# Stepwise mutation of a minibinder against a Rhodococcus PRC-barrel protein

The starting design was a 74-residue minibinder directed at a PRC-barrel domain-containing protein from an unclassified Rhodococcus. All structures and effects described here are model-based predictions, and none has been tested experimentally.

Target sequence: MLFSESIGRKVVSTTTADTVGAVGEFLVDPRSRTVAGMQIKKSKTGDALVWSGISTFGTDAVTVDSADRIVEIGTEESLSGLDGKAHRVIGKRVLSTAGVDLGTVDDVEFDPETGAITSVIVDAVSIQGSTLTGVGSYAVVLDHRDR

Starting binder sequence: MEPIRRMLNRFLEAIKQAKNVKRAERYLNLFKPRVKRDLKWRGFSEEEREEFIKIALEIYEEMLKAIEELKKSQ

Backbone model:
């Protein structure tokens, strides 16, 4: 599943069957190489959803058991250090760990069951998510050799 | 402009290597947003901008042809 395909997806409460928000930007943890959570738009209860608060990341909707899973990002310890303006990954510069310019992020692929980052698409080349080493204001860093 | 043509051609190559139409359409859908970002942020001169658009249009037409052929074979 791609980040770009998922942006704007409705967040629905399974308890009320109401829309409680929409998926915004993804928050990536480069240490575990997972989606740590998401920015949530159009919510009354907050602006962030931690990955563990998701019931199902579906193709048509993201489900939660309550609107209260959507919280203020600043109060959430699991998202600490990930809430900066540098979290938009699409369009970001990509460097190797050797400092070589690999290009620009086109998209990110993740496993909707686990949140694992499975690939980063860089200048139309799919690079394994297991190479993800860092995400900062300047660049995404991959442990990747250009072959 | 040759490095840019090679980079944009990777989208076409990805379509030609795709195992199915869904995978091929992934790269088609990534192409236009990529072209728009490059036009906005690369700081092209007017001549470079015109050449870039010409290259992008040529590659896009080939991408459409490659997807159509894949649809016929699937």
């Amino acid at each position: 599943m791609l980040f770009s395909e998922s942006i704007g997806r409705k967040v629905v409460s399974t308890t009320t069957a109401d829309t409680v928000g929409a998926v915004g930007e993804f928050l990536v943890d480069p240490r575990s190489r997972t989606v740590a959570g998401m920015q949530i738009k159009k919510s009354k209860t907050g602006d962030a959803l931690v990955w563990s608060g998701i019931s199902t990341f579906g193709t048509d909707a993201v489900t939660v058991d309550s609107a209260d899973r959507i919280v203020e990002i600043g109060t959430e310890e699991s998202l600490s250090g990930l809430d900066g303006k540098a979290h938009r990954v699409i369009g970001k510069r990509v460097l190797s760990t050797a400092g070589v310019d690999l290009g620009t992020v086109d998209d990110v692929e993740f496993d909707p069951e686990t949140g694992a980052i499975t690939s980063v698409i860089v200048d139309a080349v799919s690079i394994q998510g297991s190479t993800l080493t860092g995400v900062g204001s300047y660049a995404v860093v991959l442990d990747h050799r250009d072959r | 402009m040759e490095p840019i043509r090679r980079m944009l051609n990777r989208f076409l190559e990805a379509i030609k290597q795709a195992k199915n139409v869904k995978r091929a359409e992934r790269y088609l859908n990534l192409f236009k947003p990529r072209v728009k970002r490059d036009l906005k942020w690369r700081g092209f001169s007017e001549e470079e901008r015109e050449e870039f658009i010409k290259i992008a249009l040529e590659i896009y037409e080939e991408m459409l042809k490659a997807i159509e052929e894949l649809k016929k074979s699937q």

The binder sat with its first two helices against a largely acidic surface of the target. From helix 1, M7 packed against target D123, and F11 against target D106 and A124. From helix 2, R26, Y27 and L30 rested on target L2, A124 and D107/I121, respectively. Arginines on this helix supplied salt bridges: R26 to target E109, R34 to D106 and D123, and R37 to D106.

Each step mutated the binder and was compared with the baseline, meaning the best design up to that point.

## Step 1: A14V

Binder A14, in helix 1, only grazed target A124. Carrying A14V, the binder was predicted to bind less well than the baseline. Valine made the same marginal contact, while binder R10 gained a hydrogen bond to the target D123 backbone and binder Y27 gained packing against target I121. These gains did not explain the decline, although valine's poorer fit to a helix may have contributed. The mutation was dropped.

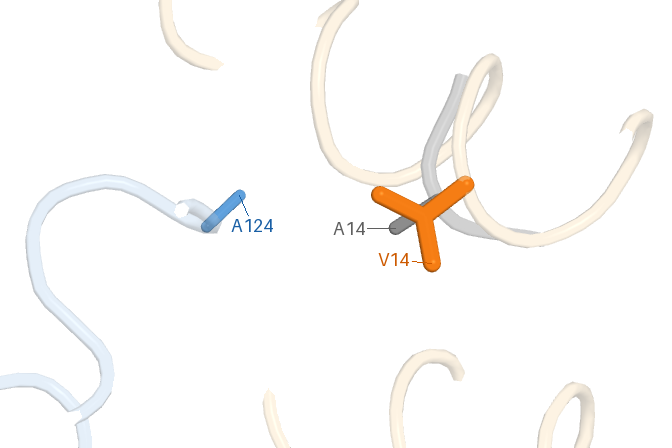
A14V near target A124, with the old side chain in gray, the new one in orange and target residues in blue. Only one of the repeated predictions is pictured each time, with dashes for its possible hydrogen bonds; the discussion ignores those that don't recur across predictions.

## Step 2: F11W

Binder F11, also in helix 1, lay against target D106 and A124. Under the F11W variant, the predicted interaction was strongly disfavoured. No reliable bound arrangement emerged, so no new contacts could be assigned. The larger indole ring probably did not fit the space occupied by the phenyl ring, and F11 was retained.

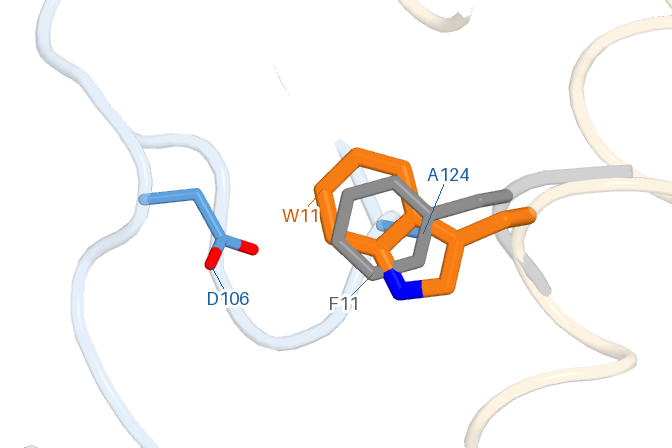
F11W beside target D106 and A124.

## Step 3: R34K

Binder R34, in helix 2, formed salt bridges with target D106 and D123. The R34K variant was predicted to bind far more loosely than the baseline. Lysine kept the bridge to D123 and hydrogen-bonded to target T104, but lost D106. New contacts from binder R10 and F11 to D123 did not compensate. Arginine's broad guanidinium group can span neighbouring carboxylates, which lysine's compact amine apparently could not do here. R34 was kept.

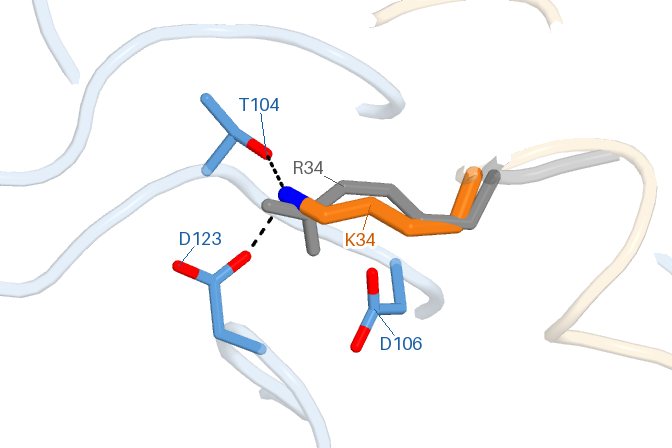
R34K with target T104, D106 and D123.

## Step 4: L12V

Binder L12, in helix 1, had no persistent contact with the target. L12V was predicted to strengthen binding. Valine likewise made no lasting contact, and the neighbouring binder F11 lost its packing against target D106, so the contacts did not account for the gain. A smaller side chain may have altered how the binder's helices settled together. L12V entered the baseline.

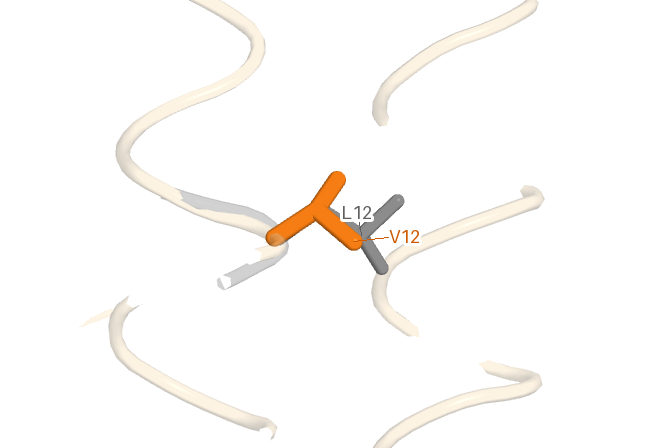
L12V, with no target residue close enough to be drawn.

## Step 5: R10N

Binder R10, in helix 1, brushed target D123, A124 and V125. Introducing R10N gave an improvement in predicted binding. Asparagine formed a hydrogen bond to the backbone of D123, in a target loop. Its short amide side chain probably reached that backbone with less loss of freedom than a long, mobile arginine, even though a positive charge was given up near an acidic surface. The baseline became R10N/L12V.

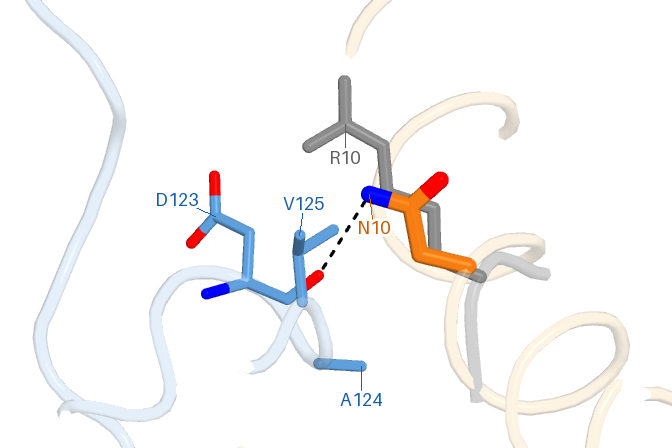
R10N alongside target D123, A124 and V125.

## Step 6: R34Q

In the baseline, binder R34 still bridged target D106 and D123. Following R34Q, predicted binding was sharply reduced, and the binder could not be placed on the target with confidence. Glutamine can donate hydrogen bonds, but it is shorter than arginine and uncharged. Together with the lysine result, this suggested that the site needed both the charge and the shape of arginine. The mutation was discarded.

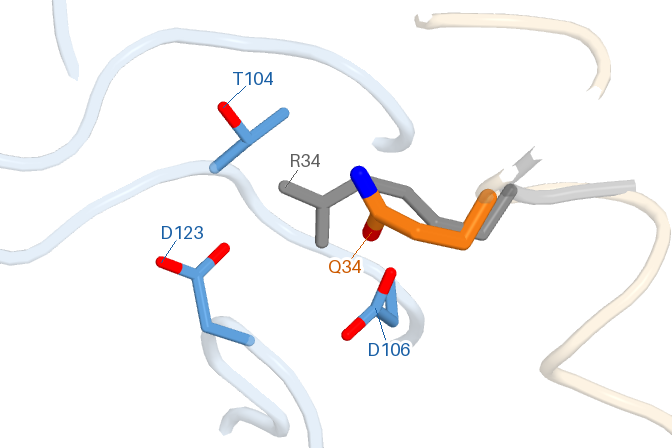
R34Q laid onto the earlier design's pose, with target T104, D106 and D123.

## Step 7: M7N

Binder M7, early in helix 1, rested against target D123. With M7N, the binder was predicted to be severely impaired relative to the baseline. No dependable complex was obtained. Although its partner was acidic, methionine's contribution appeared to be packing, which a short, polar amide would reproduce poorly. M7 stayed in place.

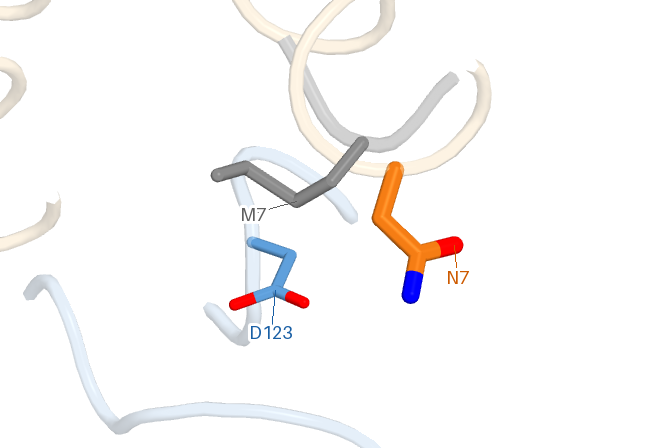
M7N next to target D123.

## Step 8: R37K

Binder R37, roughly a helical turn beyond R34, formed a salt bridge with target D106. The modelled interaction was heavily disfavoured under R37K, and the binder's position on the target became uncertain. Because the charge was conserved, the loss probably reflected lysine's shorter reach or its different hydrogen-bonding geometry. The baseline was unchanged.

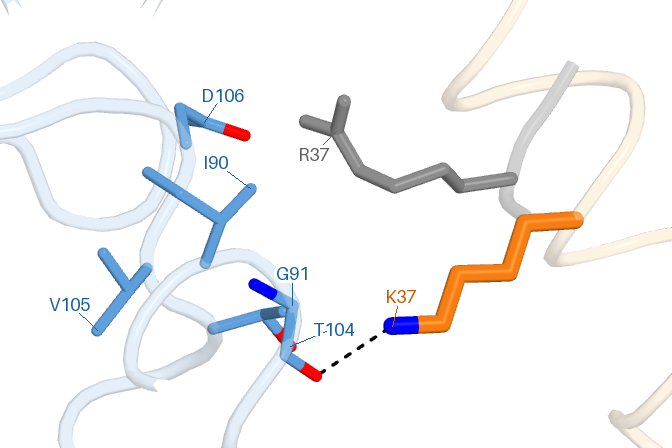
R37K with target I90, G91, T104, V105 and D106.

## Step 9: M7H

This step exchanged binder M7, which packed against target D123, for histidine. The M7H variant was expected to bind much more loosely than the baseline, and it yielded no trustworthy pose. Histidine is bulkier than asparagine, so restoring some volume was not enough. Its rigid, polar ring presumably could not mould to the surface as methionine did. The mutation was not adopted.

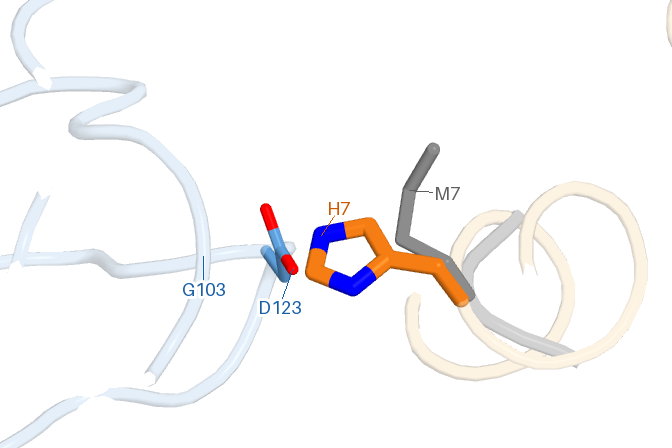
M7H laid onto the earlier design's pose, near target G103 and D123.

## Step 10: R37A

Here binder R37, a salt-bridge partner of target D106, was shortened to alanine. The prediction was that R37A greatly weakened binding. No well-defined binding mode remained. Alanine suits a helix but offers neither charge nor reach, so the result supported a specific role for the arginine at D106. R37 was retained.

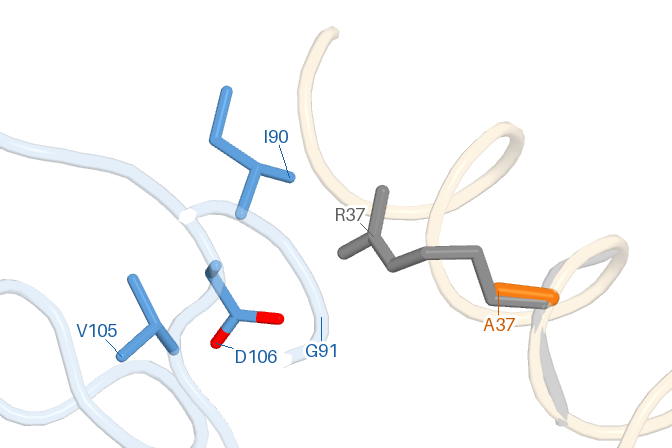
R37A laid onto the earlier design's pose, with target I90, G91, V105 and D106.

## Step 11: N10T

Binder N10, introduced in step 5, hydrogen-bonded to the backbone of target D123. Introducing N10T produced a steep decline in predicted binding, with no credible placement of the binder. Threonine is also small and polar, but its hydroxyl sits closer to the main chain and may not have reached the target loop. Its branched side chain could also have strained the helix. N10 was kept.

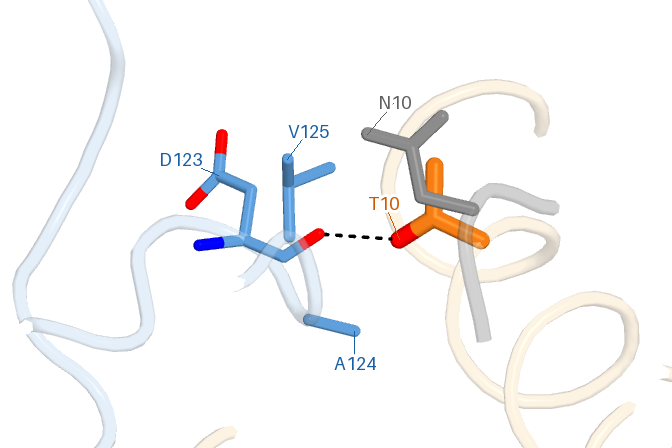
N10T alongside target D123, A124 and V125.

## Step 12: Y27W

Binder Y27, in helix 2, lay against target A124. Following Y27W, modelled binding to the target was reduced. Tryptophan packed against both I121 and A124, and binder R26 gained a salt bridge to target E5, but binder L30 lost its contact with I121. The larger ring may have crowded the leucine away from that hydrophobic side chain, trading one contact for another that fitted less well. Y27 remained in the baseline.

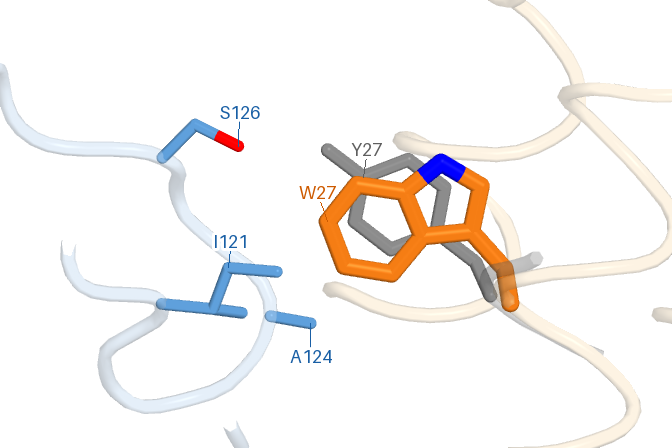
Y27W with target I121, A124 and S126.

## Step 13: L30M

Binder L30, in helix 2, packed against the target strand residues D107 and I121. Carrying L30M, the binder showed better predicted binding than the baseline. Methionine preserved those contacts and also reached target L2. Elsewhere, binder R26 gained a salt bridge to target E5, and binder R37 packed against target G91. The longer, unbranched side chain probably filled the space between L2 and I121 more fully and let the helix seat better. The baseline became R10N/L12V/L30M.

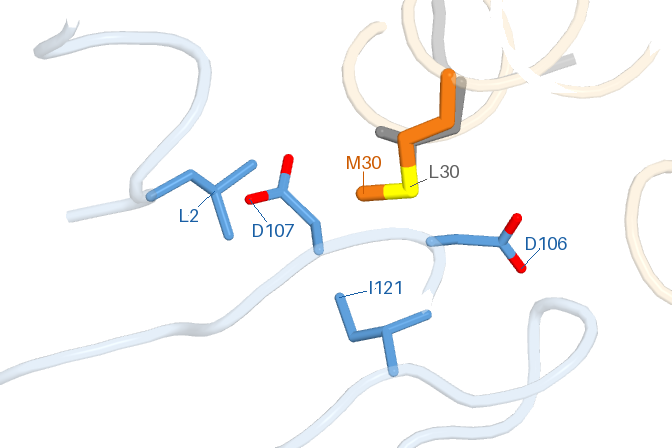
L30M among target L2, D106, D107 and I121.

## Step 14: R23P

In the current baseline, binder R23, near the start of helix 2, formed a salt bridge with target E109. Under R23P, the predicted interaction was essentially unaffected. Proline made no sustained target contact, suggesting that the bridge had added little, perhaps because binder R26 also paired with E109. Proline is often tolerated in the first turn of a helix. With no clear gain, the mutation was not carried forward.

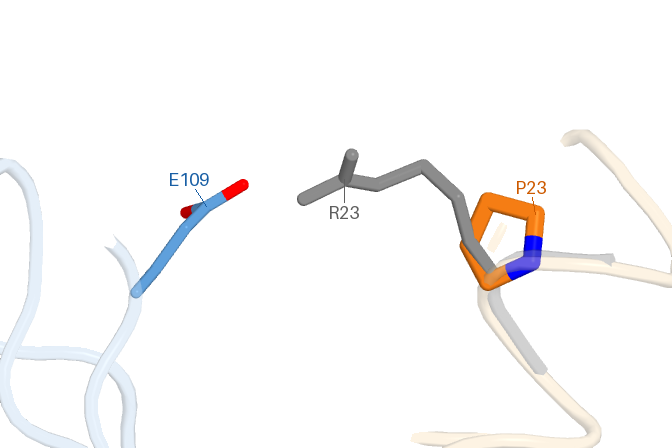
R23P near target E109.

## Step 15: N10H

Histidine replaced binder N10, whose amide hydrogen-bonded to the target D123 backbone. The N10H variant was predicted to bind more loosely than the baseline. Histidine preserved the hydrogen bond, but binder R37 no longer packed against target G91. The bulkier ring may have made the bond only at the cost of shifting the binder slightly. Asparagine, the most favourable residue tried here, was retained.

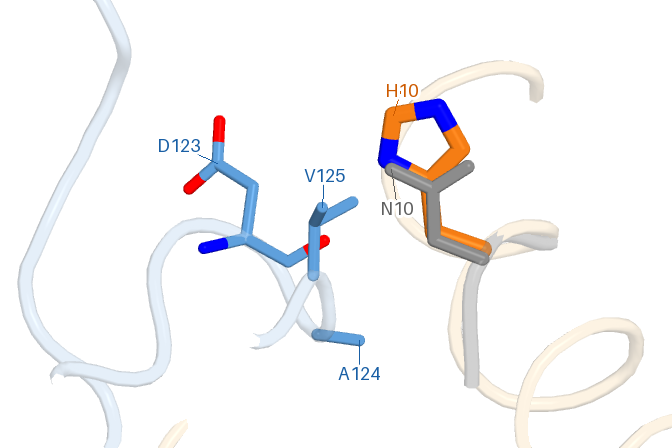
N10H alongside target D123, A124 and V125.

## Step 16: M7Y

Binder M7, still resting against target D123, was changed to tyrosine. M7Y was predicted to weaken binding greatly, and the complex could not be modelled reliably. Asparagine, histidine and tyrosine spanned a wide range of sizes, yet all are more polar and less pliable than methionine. A flexible, nonpolar chain therefore seemed the likeliest requirement, and M7 was kept.

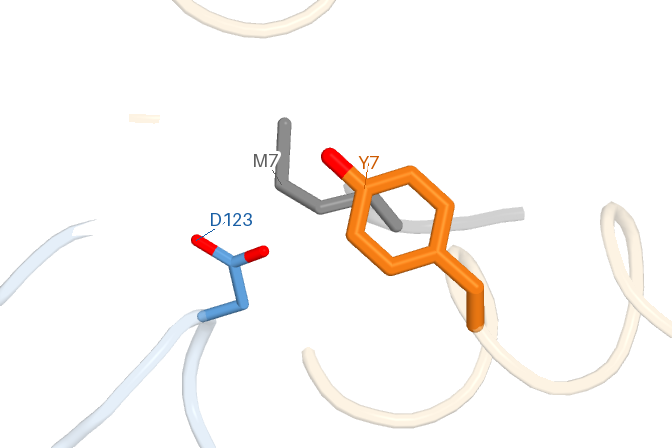
M7Y next to target D123.

## The final design and the target's preferences

The best design was R10N/L12V/L30M. It was predicted to bind far better than the starting design, and its interface was modelled with confidence.

Final binder sequence: MEPIRRMLNNFVEAIKQAKNVKRAERYLNMFKPRVKRDLKWRGFSEEEREEFIKIALEIYEEMLKAIEELKKSQ

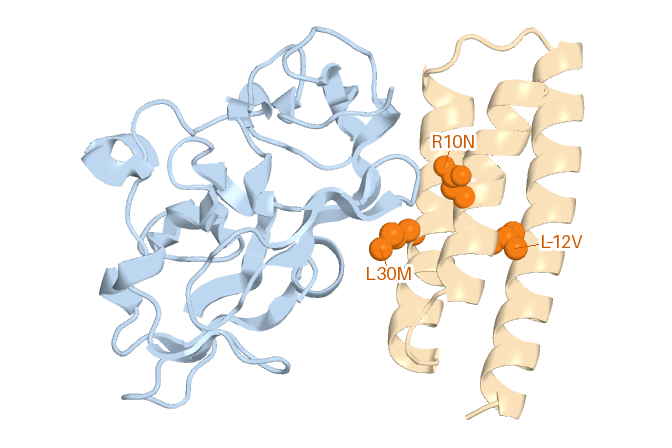
The whole final complex, with the target in pale blue, the binder in pale orange and side chains that differ from the start as orange spheres.

The predictions favoured arginine at binder positions 34 and 37, with R34 spanning target D106 and D123 and R37 also engaging D106. Even lysine was a poor substitute at either site. Binder R26 paired with target E5 and E109 but was never mutated, while the bridge from R23 to E109 appeared dispensable.

Around the target's D123–A124 loop, the predictions favoured a close fit: flexible methionine at binder position 7, asparagine at 10 to hydrogen-bond with the backbone, phenylalanine at 11 and tyrosine at 27. Methionine was preferred to leucine at 30, where it reached target L2 as well as D107 and I121. Valine was favoured at 12, for reasons the contacts left unexplained.

The changes to avoid, according to the predictions, were replacing R34 or R37, placing polar or aromatic residues at 7, using threonine or histidine at 10, enlarging A14 to valine, and enlarging the rings at 11 or 27 to tryptophan.